The target was the anti-sigma F factor antagonist, with the sequence: MVNYSLEHKNLYIEFMCSELDHHVANEIREEIDNLLSVNQVKNVVFNFENINFMDSSGIGVIIGRYKKISNEGGRVSVINISSRVKKIFDLSGLNKIIGIYDTYEEALSSL

The starting design was a 64-residue minibinder, with the sequence: MTPEELRDVEEQGEVFREIWKDDPEGLKELIEMYERLLRNPSYNDPKARRAAQILLEALRKANQ

The two are predicted to dock like this:
């Protein structure tokens, strides 16, 4: 459900689903948690390019990974978020703790 | 609630407390929004409802 790459403790994750919701949340959570458990990860960048909708399950996936990363002093960022999904993101308050950028390079520069 | 769900509530509650620490009225409005969502009979998928219930409980803990 995700494509990923890891460089210099920065984990890039691209969601391959169109909706980050209760249909996929458990599988995605497990995939990301496995990547975090077997690698040295400081920062995470989520690519929302394919995401057209997000529900409470999706918010939970993001919050849980934010908590894991922030507990170790790392940062979480999002790129390529649509205006619709950004409204959901902002309503939940995630924009107050997670930076939103246009490109991976900009997200990395903010680290 | 299962032990896993209780851990999710605690984890998310800590994050929401961080997010909303300087805006308690905004947090209360968000709580009310999820309460309205869960009262809507058209919002009926059991997994979707359960995730919203967990998130609502986390928001309530953040408001304590």
């Amino acid at each position: 459900m995700v494509n990923y790459s890891l460089e210099h403790k920065n984990l890039y994750i691209e969601f391959m689903c169109s909706e980050l919701d209760h249909h996929v949340a458990n599988e995605i959570r497990e995939e990301i948690d496995n990547l975090l458990s077997v690698n040295q990860v400081k920062n995470v960048v989520f690519n929302f390019e394919n995401i057209n909708f997000m529900d409470s399950s999706g918010i939970g996936v993001i919050i849980g990974r934010y908590k894991k990363i922030s507990n170790e002093g790392g940062r979480v960022s999002v790129i390529n978020i649509s205006s619709r999904v950004k409204k959901i993101f902002d309503l939940s308050g995630l924009n107050k703790i997670i930076g939103i950028y246009d490109t991976y390079e900009e997200a990395l520069s903010s680290l | 609630m299962t032990p896993e769900e209780l851990r999710d509530v605690e984890e998310q509650g800590e994050v929401f407390r961080e997010i909303w620490k300087d805006d308690p009225e905004g947090l209360k409005e968000l709580i009310e929004m999820y309460e309205r969502l869960l009262r809507n009979p058209s919002y009926n998928d059991p997994k979707a409802r359960r995730a919203a219930q967990i998130l609502l409980e986390a928001l309530r803990k953040a408001n304590q």

The site was largely helical. The binder's first helix lay across target Ile63, Tyr66 and Lys67 and extended to Gly93, Lys96 and Ile97. Its second helix met target Leu91 and Ser92, while its third helix and the preceding loop covered target His22, Ser56, Ser57 and Ile59. All structures and outcomes described here were computed predictions, untested by experiment. Each candidate was made from the best design so far, called the reference, and compared with it; mutations always refer to the binder.

The first candidate, p.Glu11Asp, was predicted to improve binding. Glu11, in the first helix, had rested against target Lys67. Aspartate kept that contact and added a salt bridge, suggesting that the shorter side chain placed its carboxylate better for the lysine. This candidate became the reference.

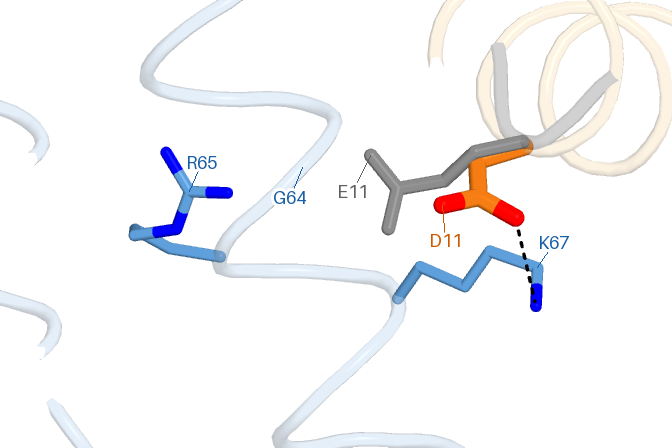
Mutation p.Glu11Asp is shown near target Gly64, Arg65 and Lys67, with the old side chain gray, the new one orange and target residues blue. Only one of the repeated predictions is pictured each time, with dashes for its possible hydrogen bonds; the discussion ignores those that don't recur across predictions.

The combination p.Val15Trp/p.Glu18Tyr/p.Ala51Gln came out far behind in the prediction. In the reference, binder Val15 sat among target Ile63, Tyr66 and Lys67, Glu18 grazed target Tyr66 and Ile97, and Ala51 lay against target Ser56 and Ser57. The candidate could not be placed reliably on the target. All three side chains had grown, so crowding was plausible, but no single mutation could be blamed.

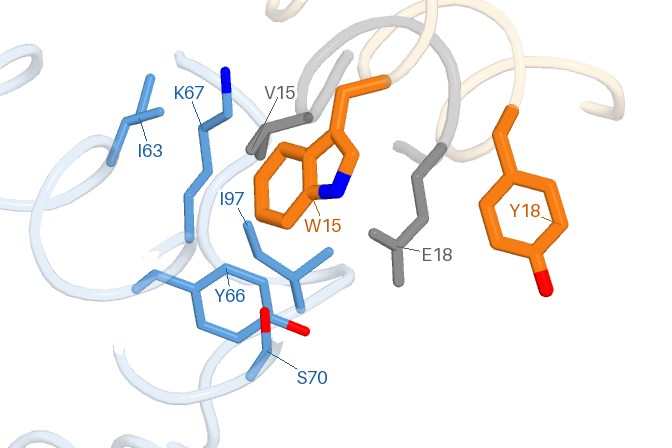
Mutations p.Val15Trp/p.Glu18Tyr are shown with target Ile63, Tyr66, Lys67 and Ile97.

For p.Trp20Tyr, the predicted effect was negative. Trp20, at the end of the first helix, had pressed against target Ser92 and Gly93, whereas tyrosine only brushed these residues and nearby Leu91 and Lys96. Serine and glycine leave the backbone exposed, and the broad indole probably covered that surface better than a single ring could.

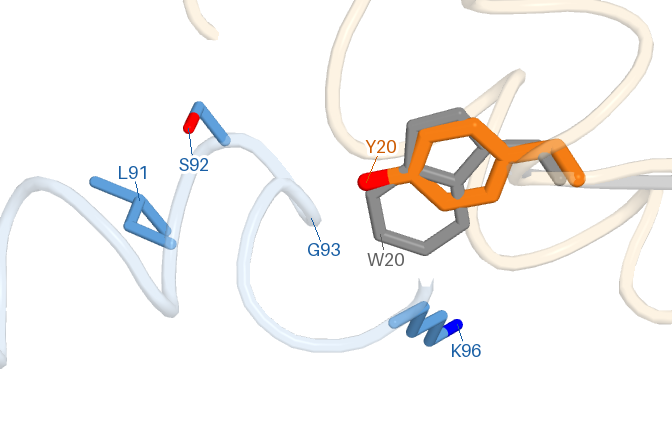
Mutation p.Trp20Tyr is shown with target Leu91, Ser92, Gly93 and Lys96.

Together, p.Asp8Val/p.Phe16Tyr/p.Asp23Gln were predicted to weaken binding greatly. Valine abolished the salt bridge from binder Asp8 to target Arg29, while Tyr16 touched target Ile63 as phenylalanine had. In the binder's first loop, Gln23 turned a marginal contact with target Lys96 into a hydrogen bond, and binder Trp20 also reached that lysine. The lost charge pair was a possible cause, although the mutations were not separated.

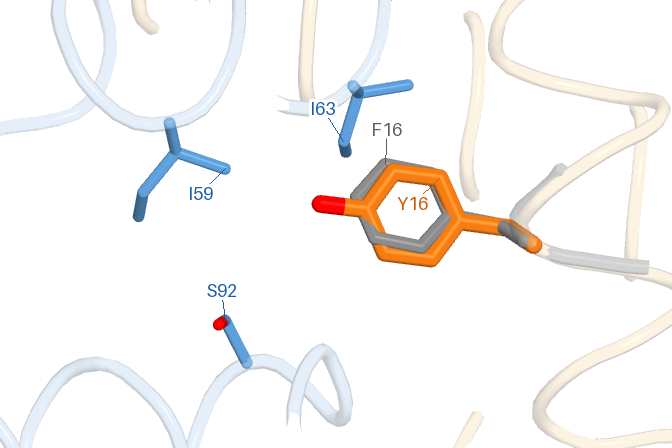
Mutation p.Phe16Tyr is shown with target Ile59, Ile63 and Ser92.

The candidate p.Asp45Glu was predicted to destabilize the complex markedly. Asp45, in the loop before the third helix, had leaned on target His22, and glutamate reached His23 as well. Elsewhere, binder Asp8 paired with target Arg65, and binder Phe16 and Trp20 made new contacts with target Ser92. However, binder Glu14 lost its packing against target Lys67, and binder Ala51 left target Ser56 and Ser57. One added methylene appeared to have shifted the whole interface.

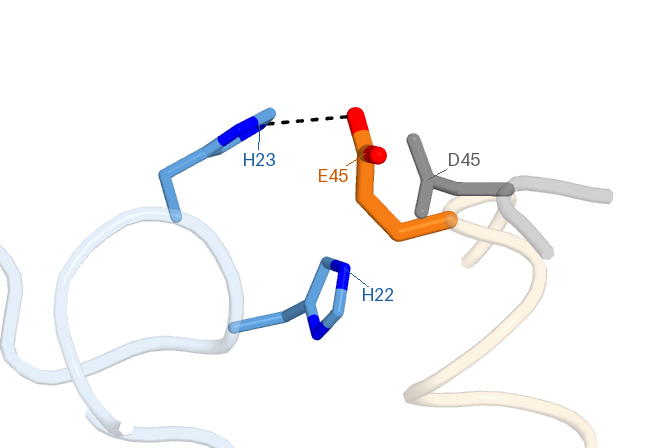
Mutation p.Asp45Glu is shown beside target His22 and His23.

With p.Glu4Tyr, predicted binding was essentially unchanged. Glu4, near the start of the first helix, had formed a salt bridge with target Arg29, and tyrosine found no lasting contact. That bridge therefore seemed dispensable, perhaps because binder Asp8 could pair with the same arginine. The reference kept Glu4.

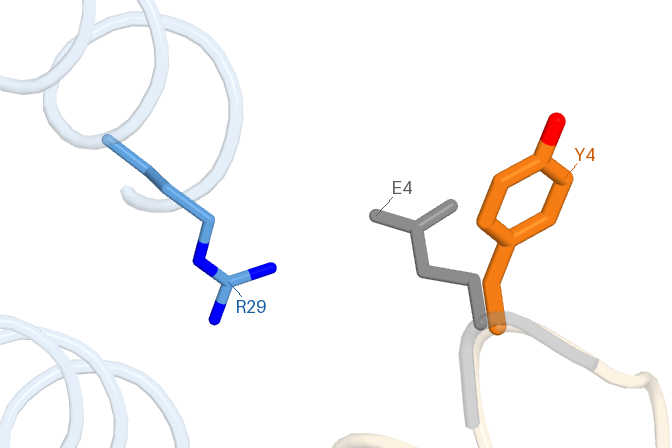
Mutation p.Glu4Tyr is shown with target Arg29.

The mutation p.Asp45His had a strongly negative predicted effect. Like aspartate, histidine lay against target His22. Binder Glu5 gained contact with target Asn26, and binder Asp8 with target Arg65, but binder Glu14, Lys47 and Ala51 lost their packing against target Lys67, His22 and Ser56, respectively. As with glutamate, the cost seemed to lie in a wider rearrangement.

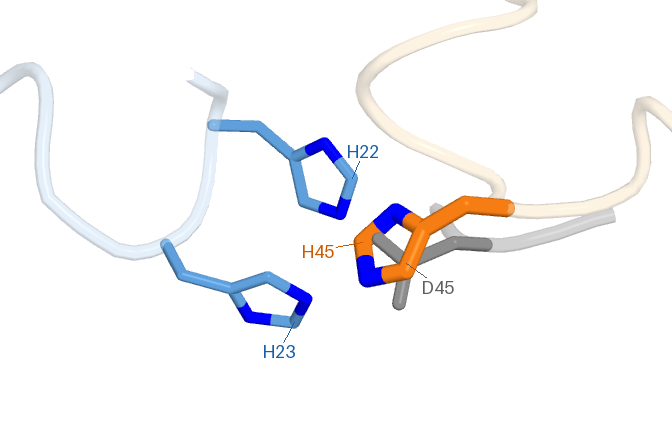
Mutation p.Asp45His is shown beside target His22 and His23.

Next, p.Glu14Lys was predicted to impair binding severely. Glu14, in the first helix, had both lain alongside target Lys67 and formed a salt bridge with it. Lysine stayed in contact but put positive charge next to positive charge, making repulsion the likely explanation. The bridge from binder Asp8 to target Arg29 also disappeared, as did the contact of binder Asp45 with target His22.

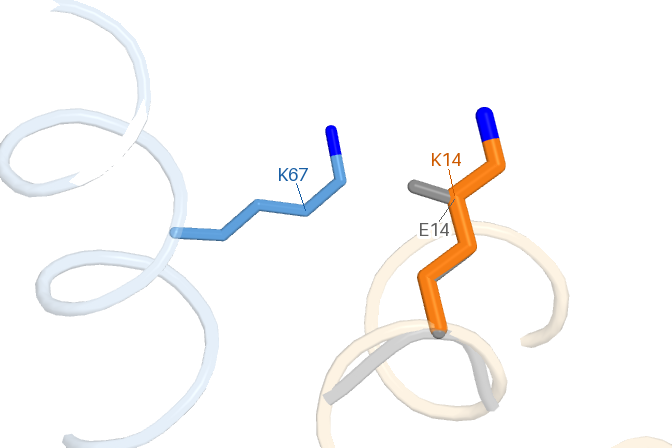
Mutation p.Glu14Lys is shown with target Lys67.

The prediction put p.Tyr34Phe far behind the reference. Tyr34, in the second helix, had only skimmed target Ser56 and Ile59, and phenylalanine skimmed Ser56 alone. Binder Asp45 and Ala51 lost contact with target His22 and Ser56, respectively. The faint direct contacts did not explain so large an effect; the hydroxyl may have helped to hold the binder's own helices in position.

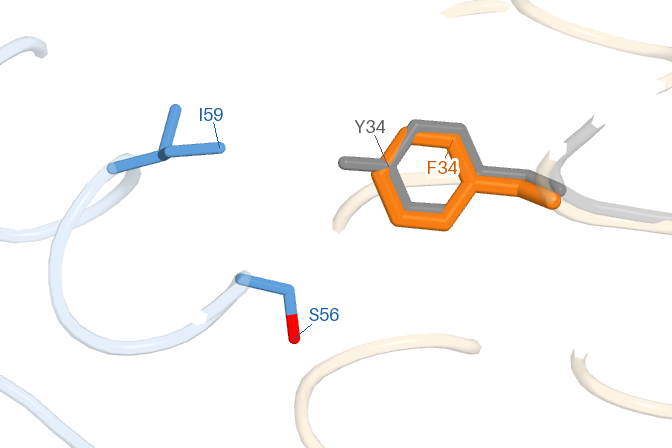
Mutation p.Tyr34Phe is shown with target Ser56 and Ile59.

The candidate p.Ile19Glu was predicted to destabilize the complex greatly. From the first helix, Ile19 had nestled among target Gly93, Leu94, Lys96 and Ile97. With glutamate, no dependable binding arrangement emerged. Burying a carboxylate in this largely nonpolar patch probably cost more than the nearby lysine could repay.

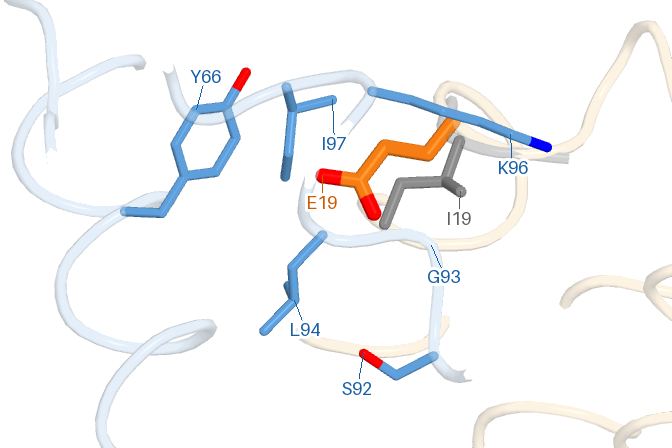
Mutation p.Ile19Glu, laid onto the reference pose, is shown with target Gly93, Leu94, Lys96 and Ile97.

For p.Asp45Leu, the predicted effect was large and negative. Aspartate had contacted target His22, but the leucine candidate had no well-defined position on the target, leaving no new contacts to interpret. Acidic, aromatic and aliphatic replacements had now all fared poorly, suggesting that the loop in this reference was suited to a short polar side chain.

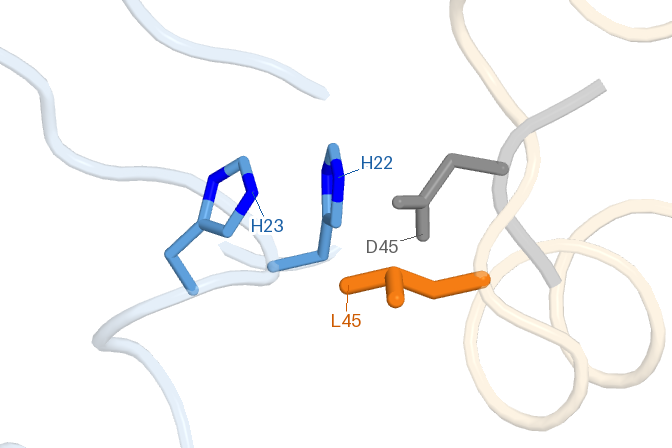
Mutation p.Asp45Leu is shown beside target His22 and His23.

The combination p.Glu4Arg/p.Ile19Met/p.Ala48Ile was predicted to weaken binding sharply. It reversed the charge facing target Arg29, replaced the branched side chain against target Leu94 and Ile97, and enlarged the third-helix alanine touching target His22. The resulting complex was too uncertain to inspect, and any of these changes could have contributed.

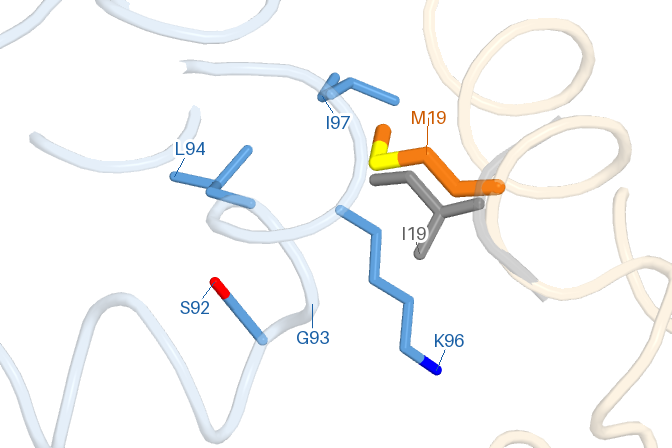
Mutation p.Ile19Met, laid onto the reference pose, is shown with target Gly93, Leu94, Lys96 and Ile97.

The mutation p.Gln12Tyr was predicted to strengthen binding. Gln12, in the first helix, had touched only target Ile63. Tyrosine spread across target Gly60, Ile63 and Gly64 and hydrogen-bonded to the Gly60 backbone. Glycines a turn apart leave a shallow hollow on a helix, which the ring apparently filled well enough to offset the loss of the salt bridge from binder Asp11 to target Lys67. This candidate, carrying Asp11 and Tyr12, became the reference.

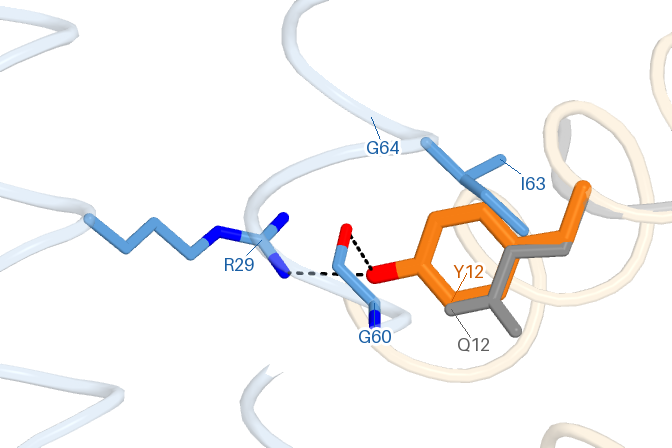
Mutation p.Gln12Tyr is shown with target Arg29, Gly60, Ile63 and Gly64.

With p.Asp11Glu/p.Val15Phe/p.Lys47Leu, the design came out far behind in the prediction. Binder Asp11 had touched target Lys67, Val15 had fitted among target Ile63, Tyr66 and Lys67, and Lys47 had rested on target His22. No trustworthy placement was found for the candidate. Both candidates with an aromatic residue at position 15 had ended this way, which was consistent with limited room there, although neither isolated that mutation.

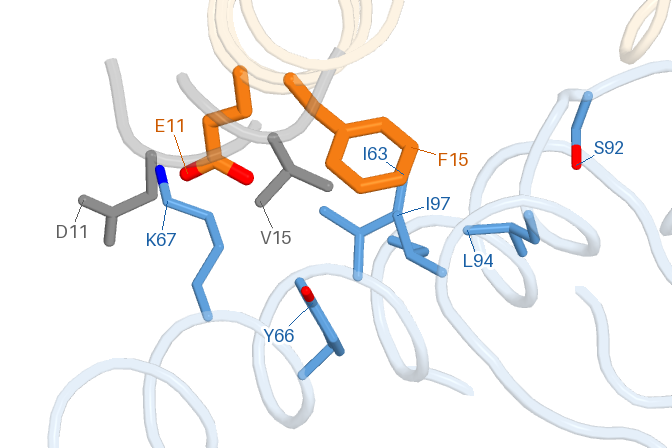
Mutations p.Asp11Glu/p.Val15Phe are shown with target Ile63, Tyr66, Lys67 and Ile97.

On its own, p.Ala48Leu was predicted to impair binding. Leucine kept the alanine's contact with target His22 and reached target Asp55, while binder Glu18 settled against target Tyr66. Binder Asp45, however, lost its contact with His22. The larger side chain may have displaced the neighboring loop, cancelling any benefit from the added contacts.

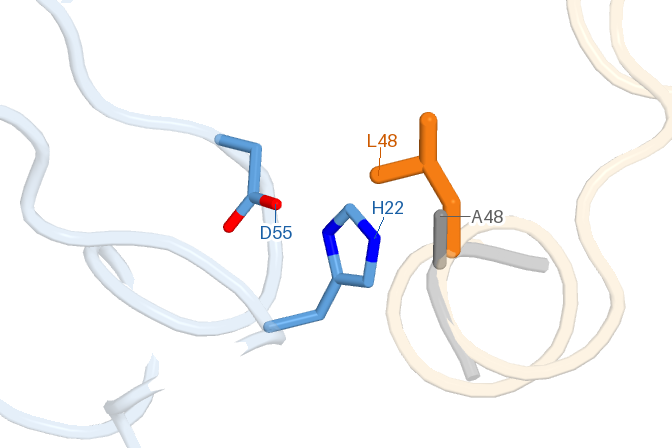
Mutation p.Ala48Leu is shown with target His22 and Asp55.

The combination p.Phe16Tyr/p.Asp45His/p.Arg50Lys came out ahead in the prediction. Tyr16 and His45 preserved their predecessors' contacts with target Ile63 and His22, respectively. Position 50, in the third helix, had no persistent target contact before or after, and binder Met33 lost its contact with target Leu91. These observations did not explain the gain. His45 alone, and Tyr16 in another combination, had fared poorly before Tyr12 was present, so their effects may have depended on the surrounding sequence. All three mutations passed into the new reference, with none individually credited.

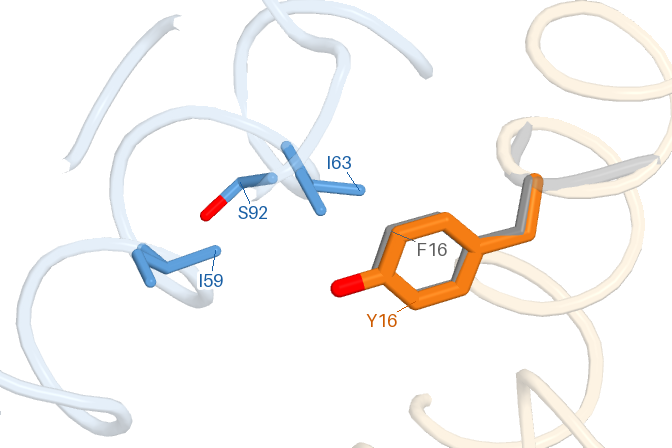
Mutation p.Phe16Tyr is shown near target Ile59, Ile63 and Ser92.

The predicted effect of p.Tyr12Gly was strongly negative. In this reference, Tyr12 covered target Gly60, Ile63 and Gly64 and hydrogen-bonded to both target Arg29 and the Gly60 backbone. Glycine retained only a glancing contact with Ile63, and binder Asp23 lost its salt bridge to target Lys96. Removing the ring presumably emptied the hollow, and glycine may also have loosened the binder's helix.

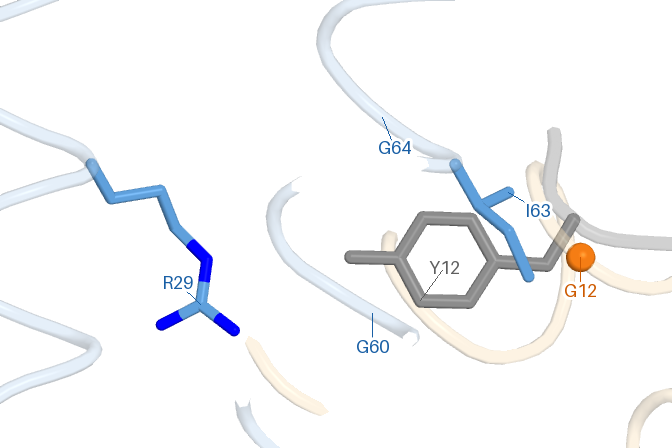
Mutation p.Tyr12Gly is shown with target Arg29, Gly60, Ile63 and Gly64.

The candidate p.Tyr12Arg was predicted to weaken binding greatly. Arginine still lay against target Gly60 and Ile63 but lacked the hydrogen bonds and the Gly64 contact. Although binder Trp20 reached target Lys96, binder Glu4 and Asp8 lost their bridges to target Arg29, and binder Glu14 its packing against target Lys67. A flexible cation seemed a poor substitute for the ring, especially near another arginine.

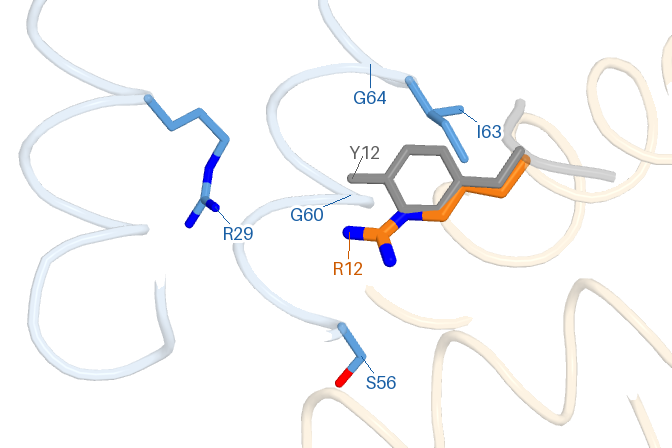
Mutation p.Tyr12Arg is shown with target Arg29, Ser56, Gly60, Ile63 and Gly64.

The best design overall carried p.Glu11Asp/p.Gln12Tyr/p.Phe16Tyr/p.Asp45His/p.Arg50Lys. It came out far ahead of the starting design in the prediction, and its interface was modelled with confidence. Its sequence was: MTPEELRDVEDYGEVYREIWKDDPEGLKELIEMYERLLRNPSYNHPKARKAAQILLEALRKANQ

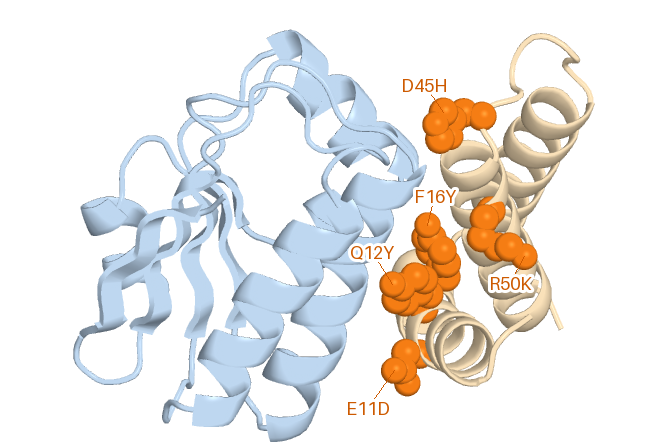
The whole final complex is shown with the target pale blue, the binder pale orange and the side chains that differ from the start as orange spheres.

Taken together, the predictions favored a binder whose first helix carried most of the interface. Tyrosine at position 12 suited the surface at target Gly60 and Gly64 better than glutamine, glycine or arginine. Beside it, the favored design kept a compact Val15 and an aromatic residue at position 16 against target Ile63, a nonpolar Ile19 against target Ile97, and the broad ring of Trp20 over target Gly93. Acidic binder residues bordered this core: Asp8 faced target Arg29, Asp11 and Glu14 faced target Lys67, and Asp23 faced target Lys96. Aspartate was preferred to glutamate at position 11, whereas Glu4 was replaceable.

Elsewhere on the binder, the predictions favored keeping Tyr34 and a small residue at position 48, near target His22. Position 45 was sensitive, with histidine accepted only in one combination. The changes to avoid were positive charge at positions 12 and 14, a carboxylate at 19 and a smaller ring at 20. Added bulk at positions 15 and 51 was also disfavored, though only on the evidence of combined mutations.